# Stepwise mutation of a nanobody against the ascorbate-specific PTS EIIA component

Target sequence: MLTRETIALRVPAADWEEAVRAAGQLLVAAGAAEPRYIEGMLRMVRELGPYIVIMPGVAIPHARPEEGALREGFSLVTLAQPVAFGNPDNDPVHVVIAFCAPDAGTHLETLRHLAEFLGQPEVVARLLAAETPDDVLAMLNG

Starting nanobody: QVQLVETGGGLVQPGGSLRLSCTASGFTYPVFGPTWYRQAPGKQRELVAVIYVILGIINYTDSVRGRFTISRDNTKNMVYLQMNSLKPEDTAVYYCNVDDPDSWGQGTQVTVSS

Folding the sequences together gives this model.
């Protein structure tokens, strides 16, 4: 679940690696993942490519559960400037939503809510207009 | 060592069709995957198609959009790539992956030639 502590707005990042680290650090700070989970997320992008840019402007970095996922968690970062991840169809990225879960089967309800949220019209523009983490939480919950 | 086994490749004429299959050992992370990649001789492996199963999103690289269809059968741990209107530039070894950079099969060769 997203909380005020796992949301950061207008985060500066020079490249995709910095953007992923920012989102991953929120998971670590919340106790959802160990620091090595961040390195796992970077490896996934390097080795499998930027397939994690799932729609125009949105990346969902993740690693395998055994790479330090402690409990189900999400973080959401909006970027101060858009960042290229190397996905020609969906770049540049404005929003990074990092995700972790300790196993594959225990997070289906949370992922369903994320999918419904991302399916809303103009979701990226609305996220970029948010001024506080509470604005984002209100969009997700209401 | 084999968690992923690709089949269904072959030699076809331009305009032909092939259906690739991938047997994936079971219990991969359902958020991201299954994915098809291809690698032509002397070129880098490239993404072809991906299913984001829980999110309900399917993406294709531009060069195959409208011609290829990725799908899966969850009950049989099967991943498919239906390839229609094949072109010579589709010639490559095709690999599936299920969100695991440490697990690759041997791939299946697709050759499109008149």
């Amino acid at each position: 679940m997203l909380t005020r502590e796992t949301i950061a707005l207008r985060v500066p990042a020079a490249d995709w690696e910095e953007a992923v680290r920012a989102a991953g650090q929120l998971l670590v700070a919340a106790g959802a993942a160990e620091p090595r989970y961040i390195e796992g997320m970077l490896r996934m992008v390097r080795e499998l490519g930027p397939y994690i840019v799932i729609m125009p402007g949105v990346a969902i970095p993740h690693a395998r559960p055994e790479e330090g996922a402690l409990r189900e968690g999400f973080s959401l970062v909006t970027l101060a400037q858009p960042v290229a991840f190397g996905n020609p169809d969906n770049d540049p990225v404005h929003v990074v939503i990092a995700f972790c879960a300790p196993d594959a089967g225990t997070h289906l309800e949370t992922l369903r809510h994320l999918a419904e949220f991302l399916g809303q019209p103009e979701v990226v523009a609305r996220l970029l207009a948010a001024e506080t983490p509470d604005d984002v939480l209100a969009m997700l919950n209401g | 060592q084999v968690q992923l086994v690709e089949t269904g490749g072959g030699l076809v004429q331009p305009g032909g069709s092939l259906r690739l299959s991938c047997t994936a050992s079971g219990f991969t992370y359902p958020v991201f995957g299954p994915t098809w990649y291809r690698q032509a001789p002397g070129k880098q492996r490239e993404l072809v198609a991906v299913i984001y199963v829980i999110l309900g999103i399917i993406n294709y690289t531009d060069s195959v959009r409208g011609r290829f269809t990725i799908s899966r059968d969850n009950t049989k741990n099967m991943v498919y790539l239906q390839m229609n209107s094949l072109k010579p530039e589709d010639t490559a070894v095709y690999y599936c992956n299920v969100d695991d950079p440490d697990s690759w099969g041997q791939g299946t060769q697709v050759t499109v030639s008149s």

The target is the ascorbate-specific PTS system EIIA component from the Terrabacteria group. All structures and binding outcomes here are computed, and none has been checked by experiment. Residues are numbered sequentially along each chain, without an antibody numbering scheme.

The site combines loops and helices. The nanobody's CDR1 and CDR2 cover a largely hydrophobic surface that includes target Y51, I54, I60, L108 and L111. CDR3 meets target M44, E47, L48 and H62, along with the basic R43 and R64. Each round mutates the incumbent, the best design so far, and is compared with it. Mutations always refer to the binder.

## Round 1: L55V and D99N

L55V with D99N is predicted to impair binding. In CDR2, V55 still touches target A115. In CDR3, N99 keeps the hydrogen bonds to target Y51 and H62 but lacks the aspartate's charge. Binder V31 also loses target L111. Either lost charge or reduced packing could be responsible.

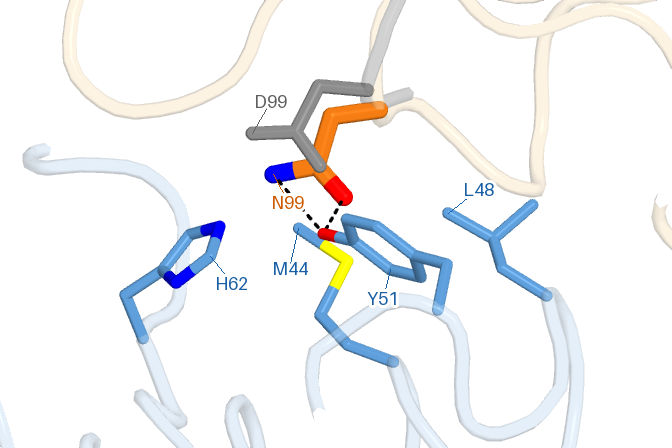
D99N beside target M44, Y51 and H62, with the old side chain gray, the new one orange and target residues blue. The close-ups each come from a single predicted structure, whose polar contacts are dashed; some don't hold up in repeat predictions, and the text doesn't count them.

## Round 2: I54L and P101L

The predicted effect of I54L and P101L is strongly negative. In the incumbent, binder I54 lies against target L108 and L111, and P101 against target M44, E47 and L48. The variant has no reliable docked position, so its contacts cannot be compared.

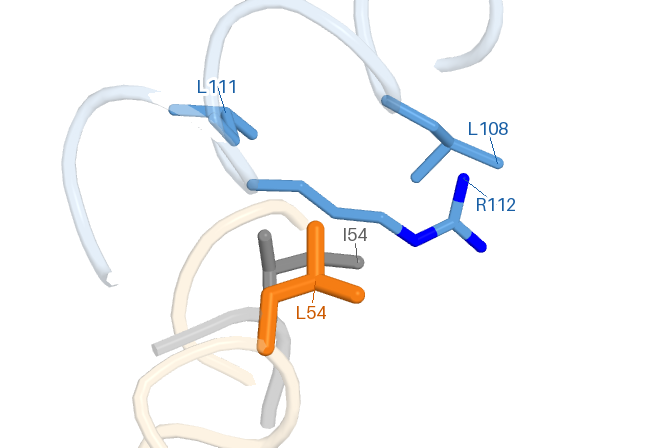
I54L near target L108, L111 and R112.

## Round 3: Y29S and N59Y

Together, Y29S and N59Y impair predicted binding. Position 29, in CDR1, has no stable target contact in either form. In CDR2, N59 hydrogen-bonds to the backbone of target I54, whereas Y59 rests against target D89, possibly a poor exchange.

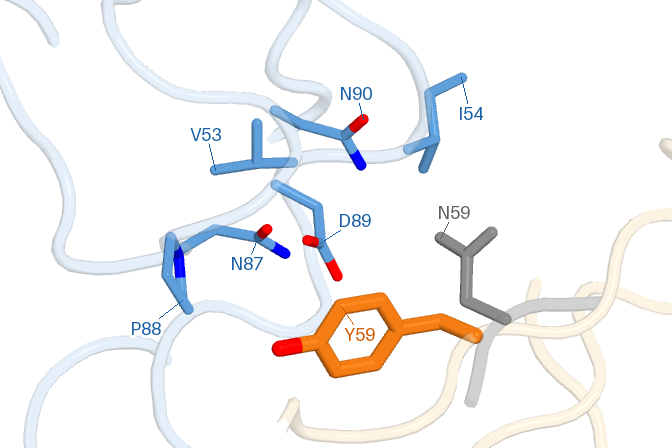
N59Y with target I54 and D89.

## Round 4: Y29I and D99E

Y29I with D99E leaves predicted binding essentially unchanged, and the incumbent stays. I29 makes no lasting contact. E99 retains the charge and both hydrogen bonds, adds packing on target M44 and Y51, and gains a backbone hydrogen bond with target R64. A longer acid appears tolerable here.

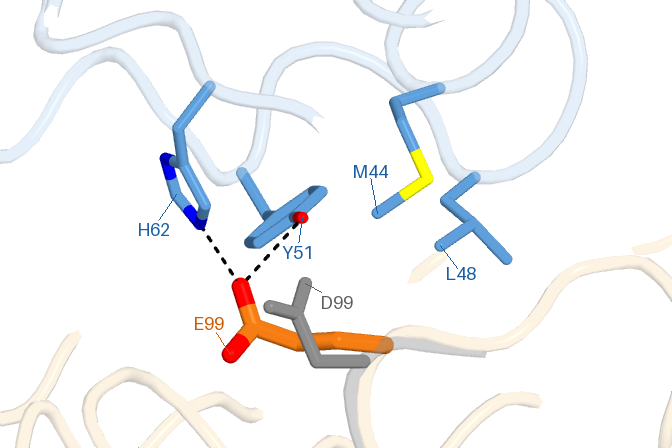
D99E among target M44, L48, Y51 and H62.

## Round 5: V31D and I54V

V31D and I54V are predicted to improve binding, and both are carried forward. V31 packs against target F99 and L111, while D31 only grazes L111. The smaller V54 trades target L108 for R112 and keeps L111. Binder L55 gains target L114, and D100 forms a salt bridge with target R64. The loops may seat better, although that bridge also appears in rounds 1 and 3 and cannot alone explain the gain.

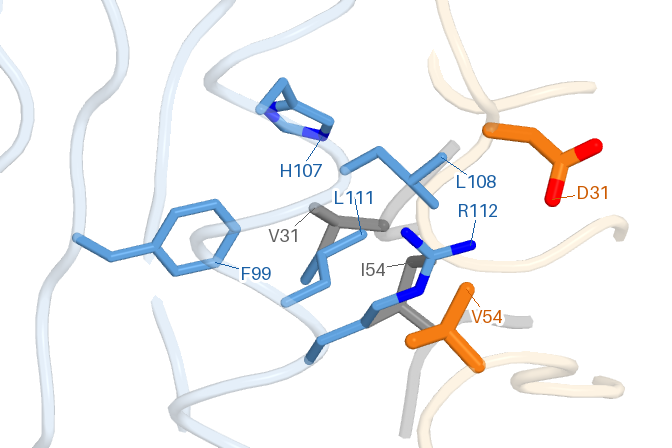
I54V and V31D beside target F99, L108, L111 and R112.

## Round 6: F32Y and I57G

With F32Y and I57G, predicted binding is severely impaired. F32 fills a pocket of target Y51, I52, I60, H62, F99 and L111. Y32 hydrogen-bonds to H62 but loses I52. G57 gives up the packing on target I54, and binder N59 loses its hydrogen bond to that residue. A hydroxyl in a mostly nonpolar pocket and the thinner CDR2 contact may both contribute.

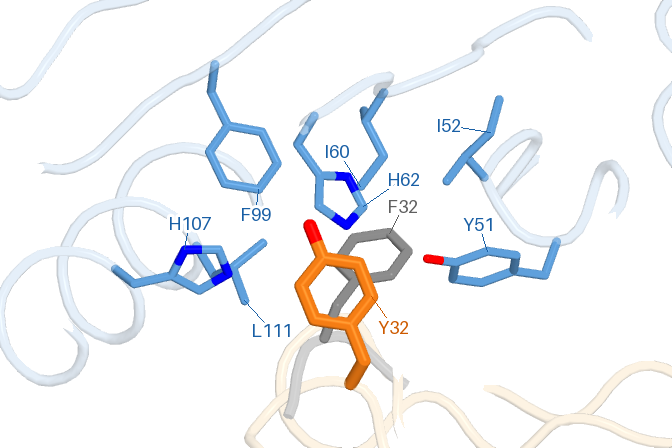
F32Y among target Y51, I52, I60, H62 and F99.

## Round 7: N97L and D100Q

N97L and D100Q, both in CDR3, have a large negative predicted effect. L97 packs against target L48, which N97 only brushes, but binder Y37 and P101 lose their packing there. Q100 reduces the salt bridge with target R64 to a neutral hydrogen bond. Crowding and lost charge pairing are both plausible causes.

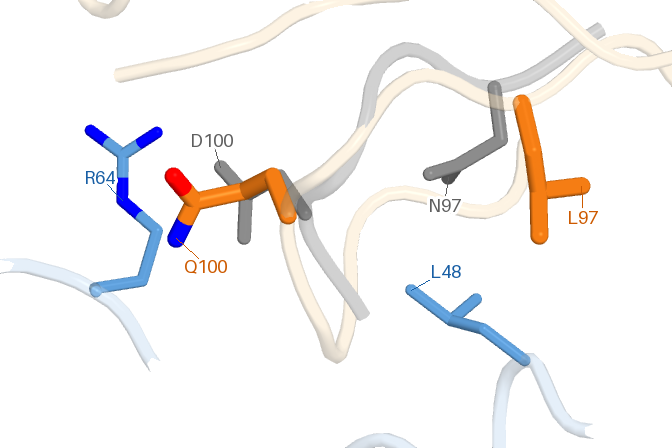
D100Q and N97L with target R64 and L48.

## Round 8: P34H and L55F

The predicted effect of P34H and L55F is positive, and the variant becomes the incumbent. Neither residue at CDR1 position 34 holds a target contact. L55 reaches target L114 and A115, while F55 extends to I54, I60, L111 and L118 as well. The ring probably fills this hydrophobic groove better, though H34 could help indirectly.

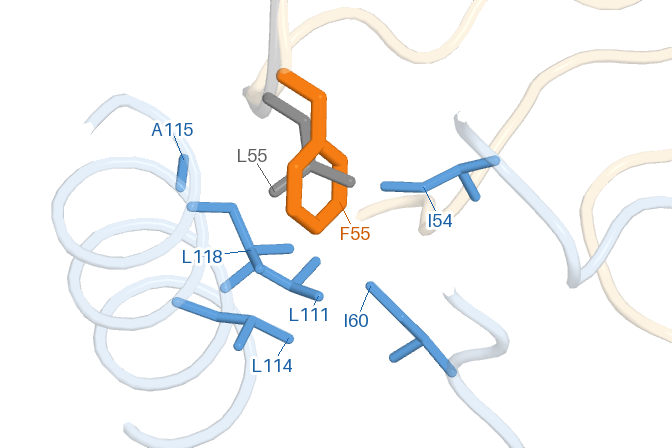
L55F among target I54, I60, L111, L114, A115 and L118.

## Round 9: P101Y and D102E

P101Y with D102E is predicted to impair binding greatly. The mutations replace the proline lying on target M44, E47 and L48 and lengthen the acid paired with target R43. No dependable complex emerges. Glutamate preserves the charge, which casts more suspicion on the proline's removal.

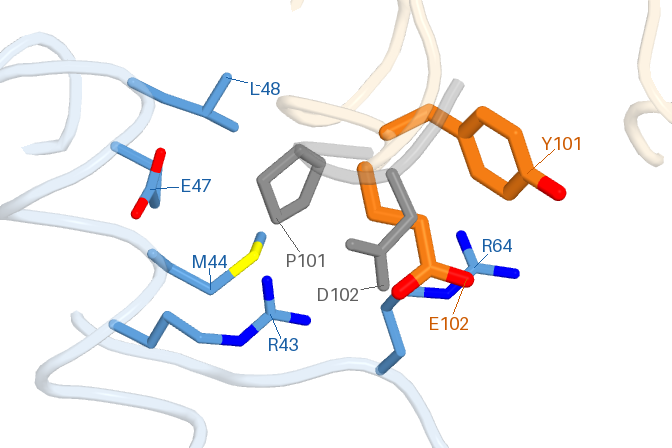
P101Y and D102E, overlaid on the incumbent's pose, near target R43, M44, E47 and L48.

## Round 10: D99Q and P101E

For D99Q and P101E, the predicted effect is sharply negative. The binding position is again uncertain. Q99 removes the charge beside target H62, and E101 would put an acid near target E47, where repulsion is possible.

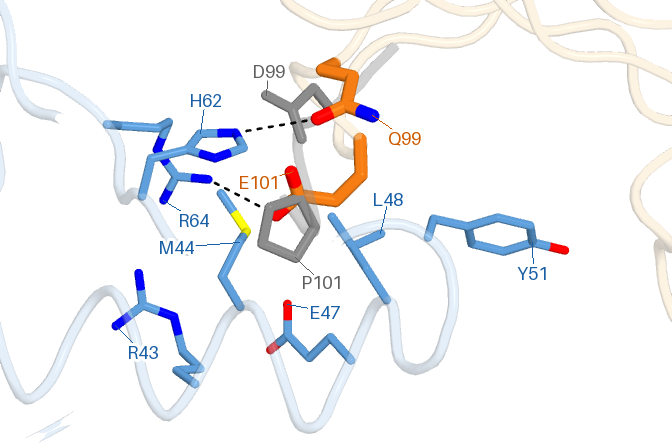
D99Q and P101E with target E47, Y51 and H62.

## Round 11: P30G and G33S

P30G and G33S improve predicted binding and join the incumbent. Position 30 stays free of stable target contacts. S33 packs against target Y51, which G33 scarcely reaches, while binder T35 and V50 lose contact with it. These small shifts explain little, so a change in CDR1 shape may be involved.

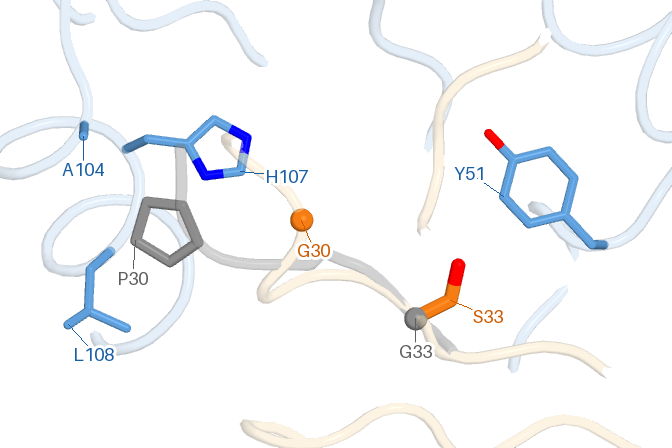
G33S and P30G near target Y51, A104, H107 and L108.

## Round 12: F32S and V54I

Combining F32S with the reversion V54I is predicted to impair binding heavily. I54 regains target L108 as binder D31 loses it. S32 abandons the phenylalanine's broad packing and only skims target H107 and L111. The emptied pocket is the likelier cause.

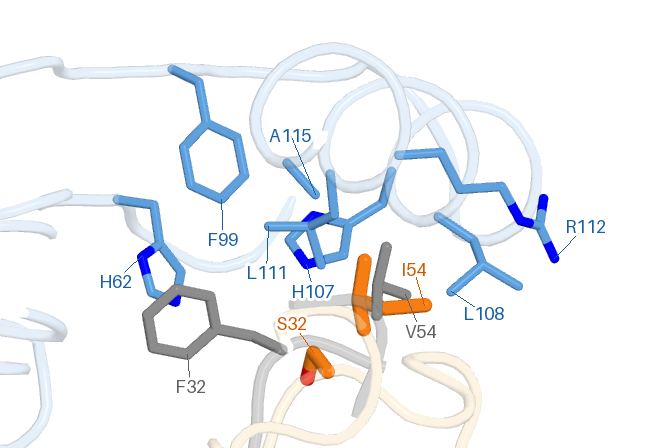
F32S and V54I beside target H62, H107, L108 and L111.

## Round 13: Y29G and Y52F

The predicted effect of Y29G and Y52F is neutral, and neither is retained. By now Y29 lies against target R64, P65, A104 and H107, contacts that G29 largely gives up. In CDR2, F52 keeps the packing on target Y51 and I54 but loses the hydrogen bond to the Y51 backbone. Both lost interactions seem dispensable in this pairing.

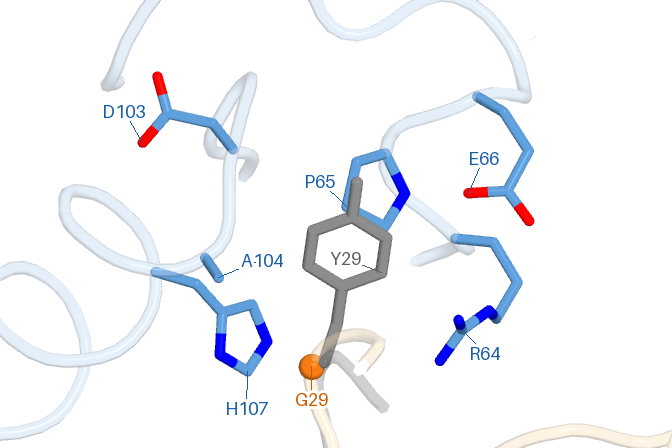
Y29G with target R64, P65, A104 and H107.

## Round 14: I57W and D99Q

I57W and D99Q greatly impair predicted binding. W57 keeps target I54 and adds M55, but binder F55 loses target L111 while gaining I60. Q99 retains only the hydrogen bond to target H62, losing Y51 altogether. The result fits a preference for an acid at 99, although the bulky tryptophan may share responsibility.

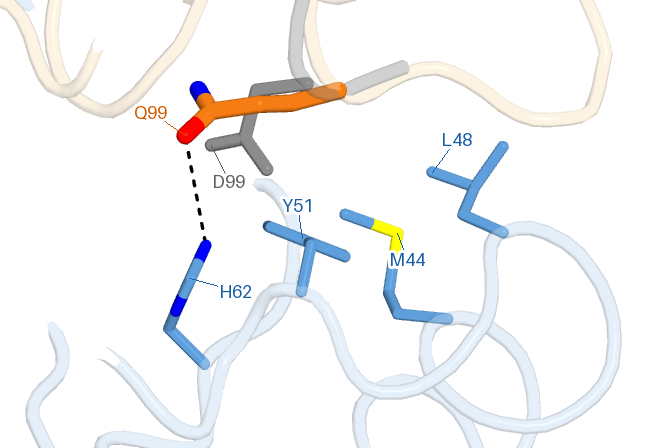
D99Q beside target M44, Y51 and H62.

## Round 15: D99V and P101R

The pair D99V and P101R has a strongly negative predicted effect. No credible docking is found. Valine's side chain cannot hydrogen-bond to target Y51 or H62, and arginine replaces a compact, rigid ring with a long, charged chain.

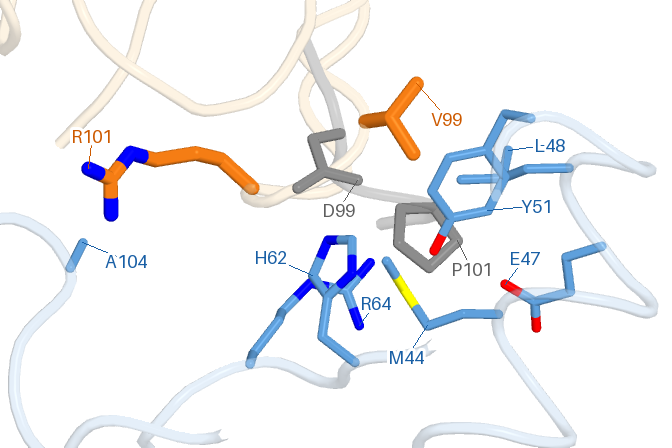
D99V and P101R among target M44, E47, L48, Y51 and H62.

## Round 16: D31N and V54Y

D31N with V54Y is predicted to impair binding. N31 loses the aspartate's contact with target L108 and makes only a glancing one with L111. Y54 moves onto L108 and gives up target L111 and R112, suggesting that the ring is too large for the valine's place.

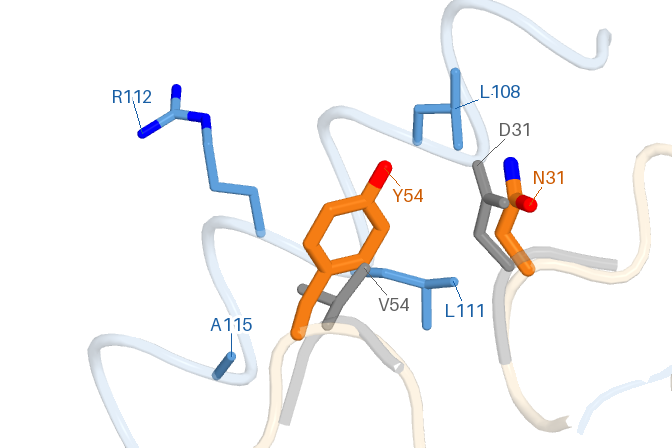
V54Y and D31N near target L108, L111 and R112.

## Round 17: Y29R and P101D

Predicted binding is drastically impaired by Y29R and P101D. The complex cannot be modelled with confidence. R29 would sit near the like-charged target R64, and D101 near target E47. Since every P101 replacement loses a defined binding position, the proline is the stronger suspect.

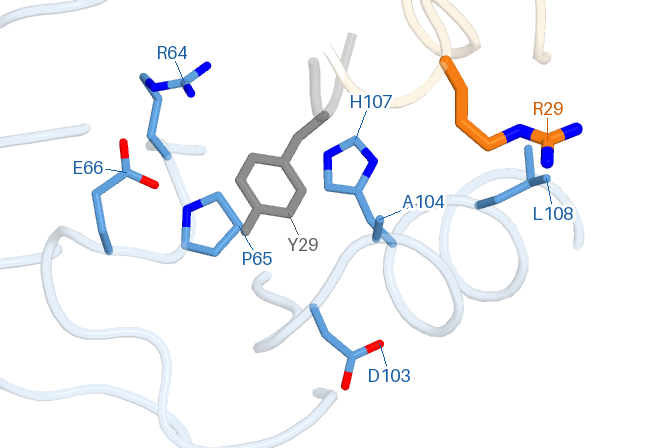
Y29R, overlaid on the incumbent's pose, near target R64, P65, A104 and H107.

## Best design and target preferences

The best design is the round 11 incumbent, carrying P30G, V31D, G33S, P34H, I54V and L55F. Its interface is modelled with confidence, and it is predicted to bind far better than the start.

Final nanobody: QVQLVETGGGLVQPGGSLRLSCTASGFTYGDFSHTWYRQAPGKQRELVAVIYVVFGIINYTDSVRGRFTISRDNTKNMVYLQMNSLKPEDTAVYYCNVDDPDSWGQGTQVTVSS

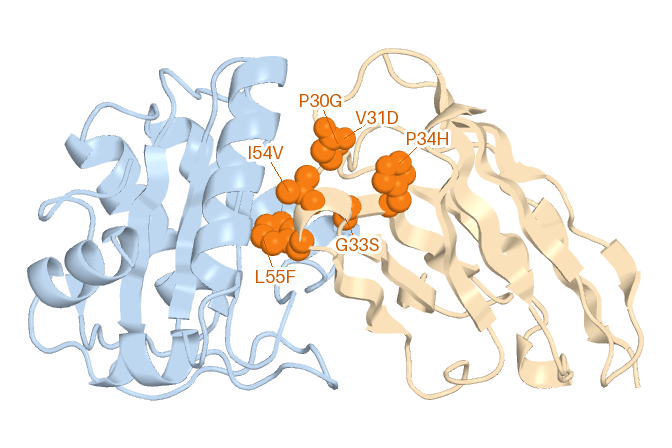
The final complex, with the target pale blue, the binder pale orange and side chains that differ from the start as orange spheres.

Because mutations come in pairs, each preference is an inference. The predictions favor a hydrophobic core: phenylalanine at binder 32 against target Y51, I60 and H62, phenylalanine at 55 against target L111, L114 and A115, and a compact valine at 54. Binder I57 covers target I54, while framework Y37 and W104 cover target L48. In CDR1, the favored combination is G30, D31, S33 and H34, whereas position 29 can tolerate isoleucine or glycine.

In CDR3, the predictions favor an acid at 99 for target Y51 and H62, aspartates at 100 and 102 for target R64 and R43, and proline at 101 against target M44, E47 and L48. They argue against neutralizing 99 or 100, putting a hydroxyl or a small residue at 32, enlarging 54, using glycine or tryptophan at 57 and, most consistently, replacing P101.